# Mutating a nanobody against a PemK-like protein

The target is a PemK-like protein from the Terrabacteria group.

Target sequence: MTSEDGPGPWEIWHARFDFSDGKGYKYRPVVVVGREEDGSLVMMVTSATNKLQLPHDYPIRHWEKVGLQKPSIARADRIARIPTDYLGTAGYIGRLDEEDRAALVVVLREIAEG

Starting nanobody, numbered sequentially: EVQLVESGGGVVQPGGSLRLSCAASGFTISSYSMYWYRQAAGIERELIASINKRGITRYVDSVKGRFTISRDNSENTMYLQMNSLRAEDTGLYYCARFAVVYDPDNPSDPWLFIYWGQGTLVTVSS

All structures and binding effects here are computed estimates, not measurements.

## Round 1: Ser33Asn, Asp103Ser

Q: Binder Ser33 grazes target residues Glu110 to Gly114, while binder Asp103 has no steady contact. Do these mutations enhance predicted binding?

A: Yes, and the variant becomes the current lead. Asn33 hydrogen-bonds to the backbone of target Ile111. Ser103 stays unengaged, so the longer amide is the likelier contributor, though neither mutation is tested alone.

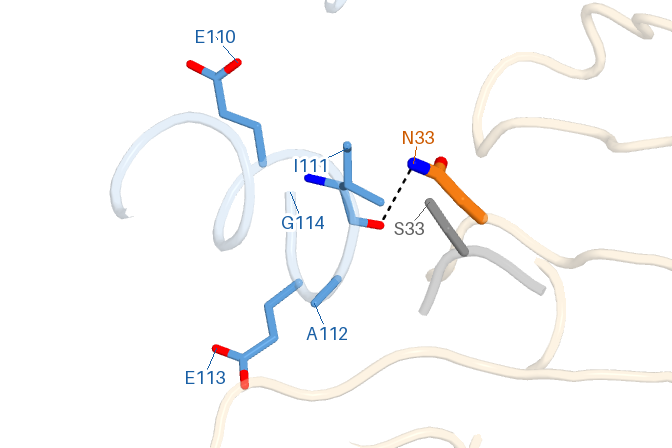
Ser33Asn beside target Glu110 to Gly114, with the old side chain gray, the new orange and target residues blue. In every panel, a dashed line is a polar contact in that particular model; some don't hold up in repeat predictions, and the text doesn't count them.

## Round 2: Lys53Thr, Leu112Tyr

Q: Binder Lys53 brushes the target's C-terminus. Binder Leu112, in CDR3, pairs backbones with target Val33 and nestles against Val33, Leu41 and Ile79. What do these mutations do to predicted affinity?

A: They lower it sharply, leaving no reliable placement. Tyrosine may be too bulky for leucine's hydrophobic site.

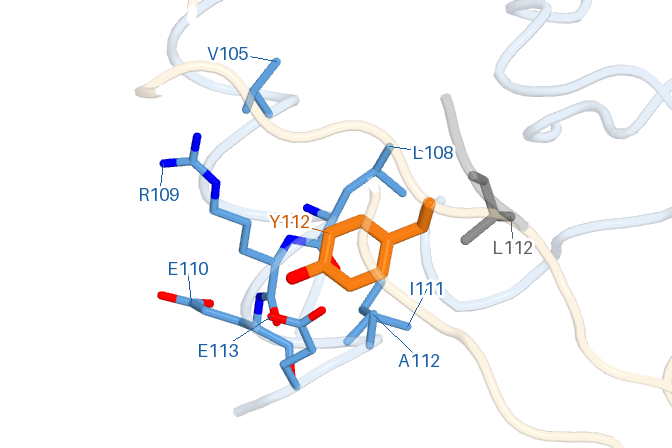
Leu112Tyr overlaid on the earlier pose, with target Val105 and Leu108 to Glu113.

## Round 3: Tyr35Trp, Tyr102Glu, Trp111Asp

Q: Binder Tyr35 skims target Ile111, and binder Tyr102 skims target Val105 and Arg109. Binder Trp111 covers target Gly8, Pro9 and Val33 to Arg35. Is this variant predicted to strengthen or weaken binding?

A: To weaken it greatly, with an uncertain pose. Replacing tryptophan's broad ring with a small charged group is one plausible cause.

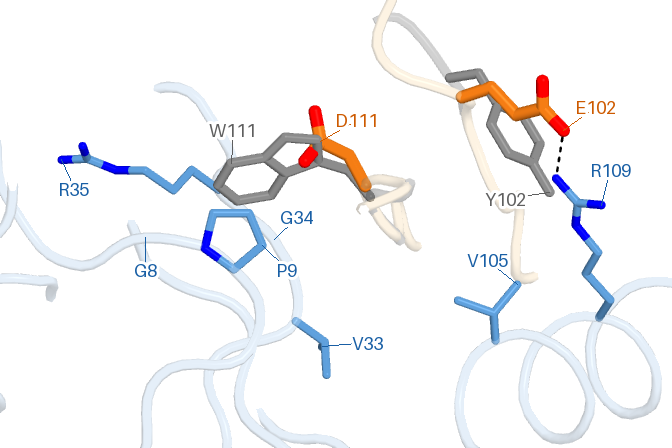
Trp111Asp and Tyr102Glu with target Pro9, Val33, Arg35 and Arg109.

## Round 4: Asn33Thr, Arg58Lys

Q: Binder Asn33 bonds to target Ile111's backbone, and binder Arg58 rests on target Pro55. Is this variant a stronger or weaker binder than the current lead?

A: A much weaker one, as modelled. Lys58 still meets Pro55, but Thr33 loses the hydrogen bond, perhaps through its shorter reach.

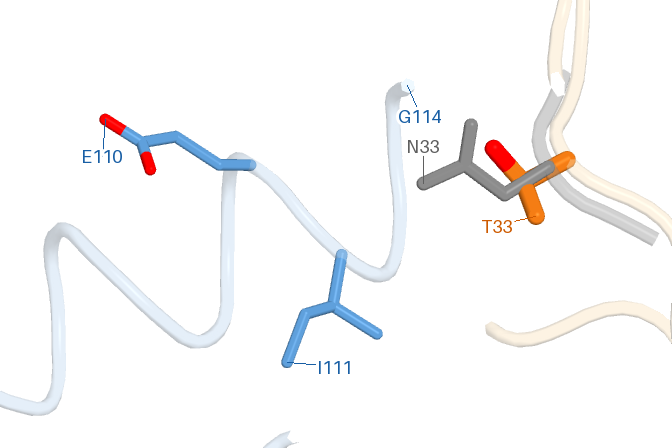
Asn33Thr with target Glu110, Ile111 and Gly114.

## Round 5: Val100Ile, Leu112Pro

Q: Binder Val100 leans on Leu108 and Arg109 in the target's last helix, and binder Leu112 pairs with target Val33. Is predicted binding tightened or loosened?

A: Greatly loosened, with no dependable pose. Proline lacks a backbone NH and may disrupt the pairing.

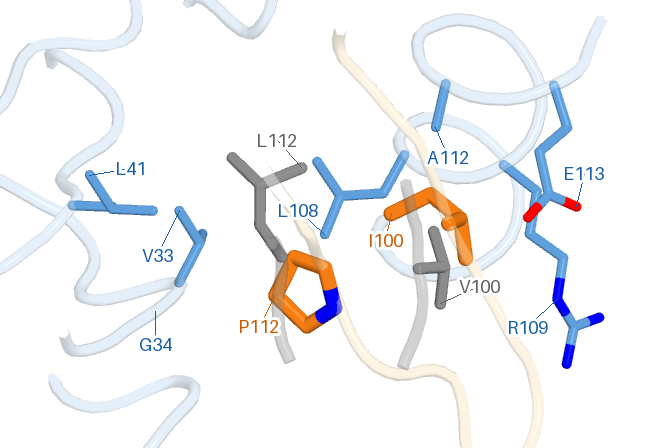
Leu112Pro and Val100Ile overlaid on the earlier pose, with target Val33, Leu41 and Leu108.

## Round 6: Phe98Glu, Val100Leu, Ser103Asp

Q: Binder Phe98 contacts target Ile79, Ile111 and Ala112. Binder Val100 meets the last helix, and Ser103 is unengaged. Verdict on these mutations?

A: Predicted to be highly detrimental, and the binder cannot be placed reliably. Putting glutamate's charge against a hydrophobic patch is the likeliest problem.

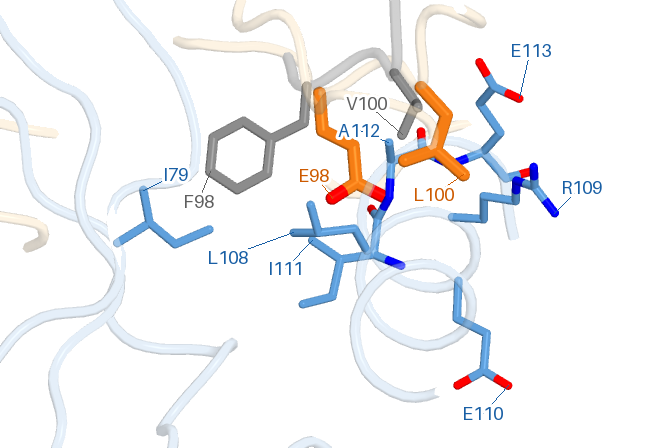
Phe98Glu and Val100Leu overlaid on the earlier pose, with target Ile79, Leu108 and Ile111.

## Round 7: Asn52Thr, Val100Leu, Asp105Arg

Q: Binder Asn52 and Asp105 lack steady contacts, while Val100 touches target Leu108 and Arg109. Does this variant enhance predicted binding?

A: Yes, and it becomes the current lead. Leu100 keeps valine's partners, Thr52 and Arg105 remain unengaged, and binder Ile43 gains target Ser20. Leucine may fit the helix better, but its share is not isolated.

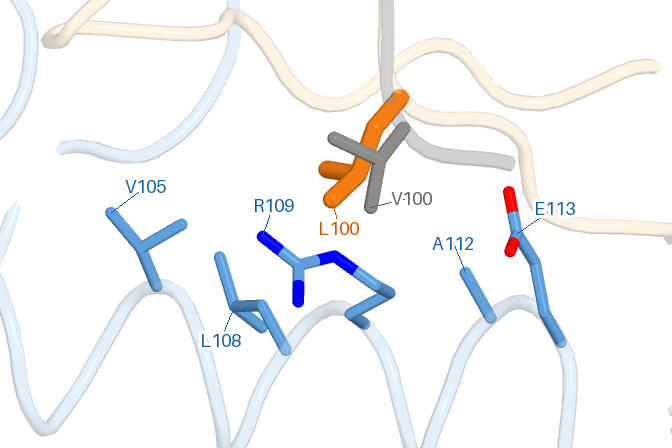
Val100Leu with target Leu108, Arg109 and Ala112.

## Round 8: Trp111Tyr, Leu112Tyr

Q: Binder Trp111 and Leu112 both grip the target strand around Val33. What do two tyrosines do to predicted affinity?

A: They lower it steeply. The binder shifts, with Tyr111 against target Lys26 and Tyr112 pairing backbones with target Tyr27. These polar-tipped rings apparently suit the original site poorly.

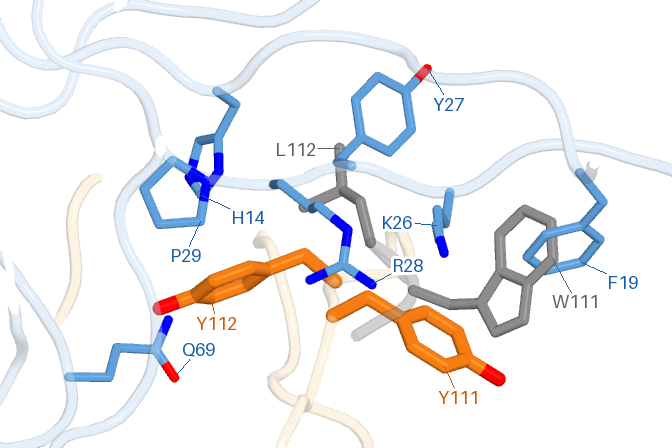
Leu112Tyr and Trp111Tyr with target His14, Lys26 and Tyr27, the old binder overlaid on the new pose.

## Round 9: Ala99Asp, Leu112Ile

Q: Binder Ala99 grazes target Ala112, and binder Leu112 contacts target Val33, Leu41 and Ile79. Is this variant predicted to strengthen or weaken binding?

A: To weaken it greatly. Ile112 keeps the backbone pairing but trades target Ile79 for Leu108, and Asp99 finds no steady partner. The pose shifts, and binder Tyr37 loses its hydrogen bond to target Ile79. Altered branching or the added charge could be responsible.

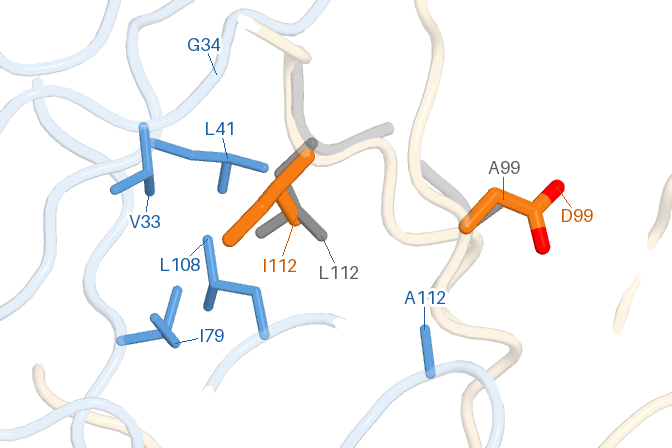
Leu112Ile and Ala99Asp with target Val33, Leu41, Ile79 and Ala112.

## Round 10: Asn33Thr, Ser108Pro, Leu112Gly

Q: Binder Asn33 bonds to the target backbone at Glu110 and Ile111. Binder Ser108 brushes target Val105, and binder Leu112 occupies its hydrophobic site. Is this variant a stronger or weaker binder?

A: A far weaker one, by prediction. The pose moves, Thr33 loses the hydrogen bonding, and Pro108 is unengaged. Gly112 retains only the backbone bond, suggesting that leucine's side chain matters too.

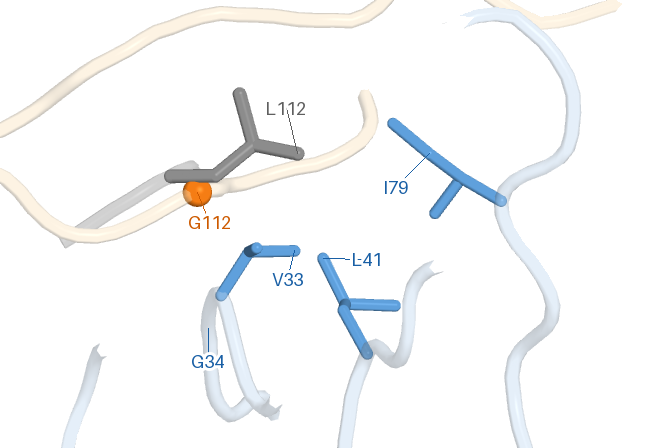
Leu112Gly with target Val33, Leu41 and Ile79.

## Round 11: Ala99Leu, Leu100Glu, Trp111Ser

Q: Binder Ala99 skims the target's last helix, Leu100 rests against it, and Trp111 covers the patch around target Pro9. Is predicted binding tightened or loosened?

A: Severely loosened, without a trustworthy pose. Losing two hydrophobic side chains probably removes important packing.

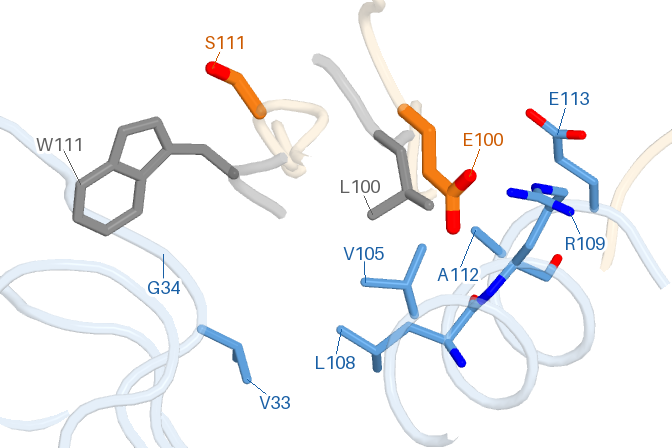
Leu100Glu and Trp111Ser overlaid on the earlier pose, with target Val33, Leu108 and Arg109.

## Round 12: Asp109Trp, Phe113Tyr

Q: Binder Asp109 forms a salt bridge with target Arg95, and binder Phe113 has no steady partner. Verdict on this pair?

A: Predicted to be beneficial, so it becomes the current lead. Trp109 lies against target Arg101, while Tyr113 stays unengaged. Aromatic packing on arginine may outweigh the lost salt bridge, though the two mutations are not separated.

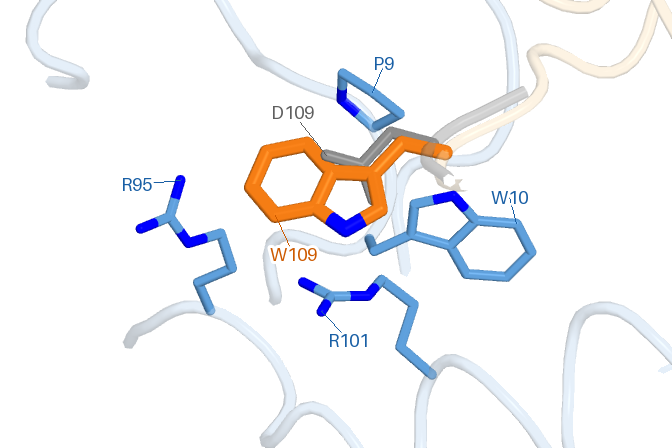
Asp109Trp with target Trp10, Arg95 and Arg101.

## Round 13: Tyr102Glu, Trp109Asp, Tyr113Arg

Q: In the binder, Tyr102 grazes target Arg109, Trp109 meets target Arg101, and Tyr113 is unengaged. Does this variant enhance predicted binding?

A: No, it is about unaltered, and the current lead stays. Glu102 has no steady contact, Arg113 brushes target Leu41, and Asp109 forms a salt bridge with target Arg101, possibly compensating for the lost ring.

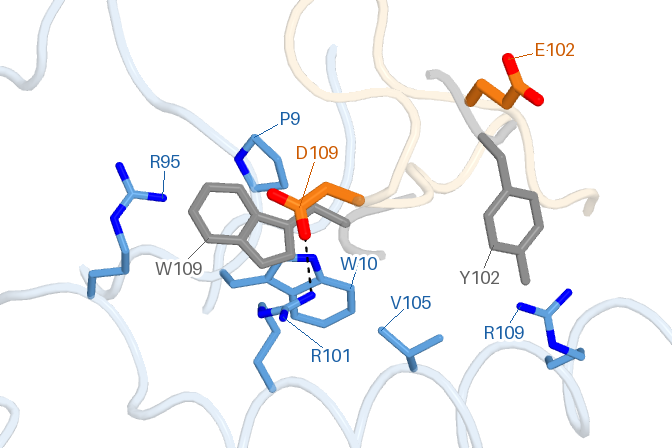
Trp109Asp and Tyr102Glu with target Arg95, Arg101 and Arg109.

## Round 14: Tyr102Glu, Ile114Leu

Q: Binder Tyr102 skims target Arg109, and binder Ile114 sits against target Leu41. What do these mutations do to predicted affinity?

A: They lower it sharply. Glu102 is unengaged and Leu114 still meets Leu41, but binder Trp111 loses target Gly8. Since Tyr102Glu appears in the neutral round 13, suspicion falls on leucine's different shape, without proof.

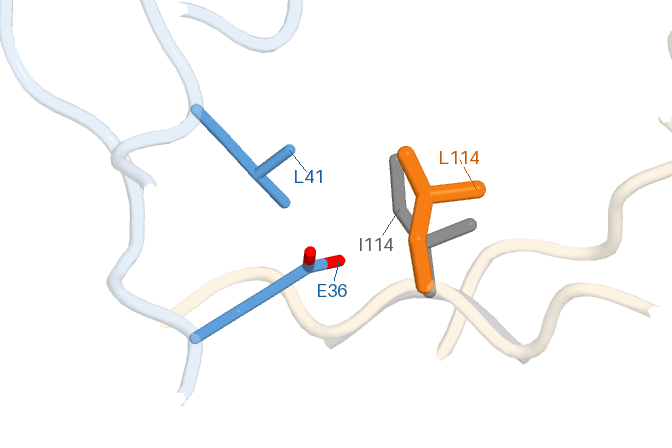
Ile114Leu with target Glu36 and Leu41.

## Round 15: Tyr102Asp, Arg105Ser, Trp109Asp

Q: In the binder, Tyr102 brushes target Arg109, Arg105 lacks a steady partner, and Trp109 contacts target Arg101. Is this variant predicted to strengthen or weaken binding?

A: To weaken it. Asp102 and Ser105 are unengaged, while Asp109 bonds to target Trp10 and Arg95 instead of Arg101. These contacts do not clearly explain the decline.

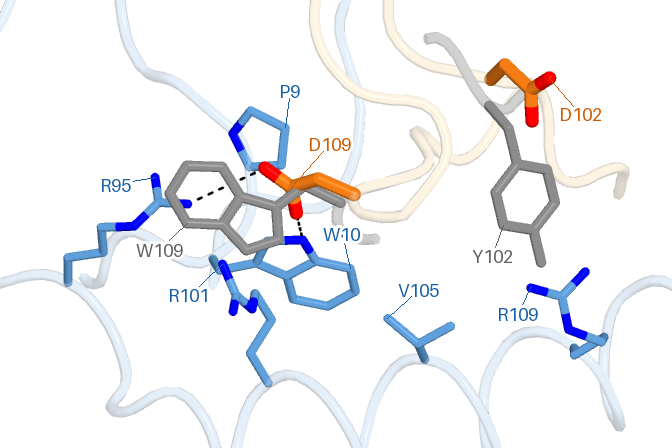
Trp109Asp and Tyr102Asp with target Trp10, Arg95 and Arg101.

## Round 16: Arg58Gln, Arg105Gln

Q: Binder Arg58 rests on target Pro55, and binder Arg105 is unengaged. Is this variant a stronger or weaker binder?

A: Neither; predicted binding is about equivalent, and the current lead stays. Gln58 keeps the Pro55 contact and Gln105 gains none, so neither charge seems essential.

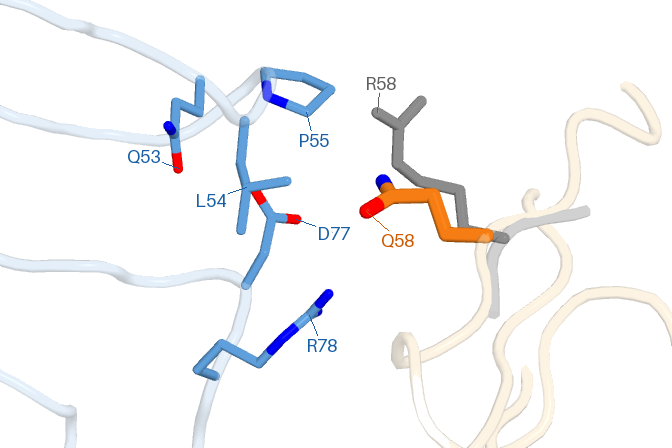
Arg58Gln with target Leu54, Pro55 and Asp77.

## The final design

The best design comes from round 12 and is predicted to bind far better than the start. It carries Ser33Asn, Asn52Thr, Val100Leu, Asp103Ser, Asp105Arg, Asp109Trp and Phe113Tyr.

Final sequence: EVQLVESGGGVVQPGGSLRLSCAASGFTISSYNMYWYRQAAGIERELIASITKRGITRYVDSVKGRFTISRDNSENTMYLQMNSLRAEDTGLYYCARFALVYSPRNPSWPWLYIYWGQGTLVTVSS

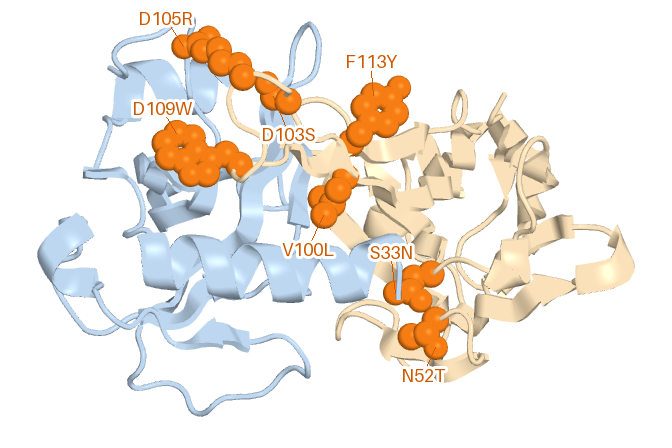
The final complex, with the target pale blue, the binder pale orange and mutated side chains as orange spheres.

## What this target wants

The predictions favor a hydrophobic CDR3 spanning the target's Val33 strand and last helix. On the binder, that means a broad ring at Trp111, leucine with its backbone pairing at 112, isoleucine at 114, and nonpolar Phe98 and Leu100 against the helix.

Around this core, they favor binder Asn33 and Tyr37 hydrogen-bonding to the target backbone, with framework Arg45 and Trp116 against target Arg81. Binder position 109 appears to accept tryptophan or aspartate when it engages target Arg101, and position 58 tolerates glutamine.

The predictions disfavor variants with acidic residues at binder positions 98 to 100 or 111, threonine at 33, or any tested replacement of Trp111 or Leu112. These mutations all come in combinations, so individual blame is inferred, but even leucine and isoleucine swaps at 112 and 114 accompany large predicted losses.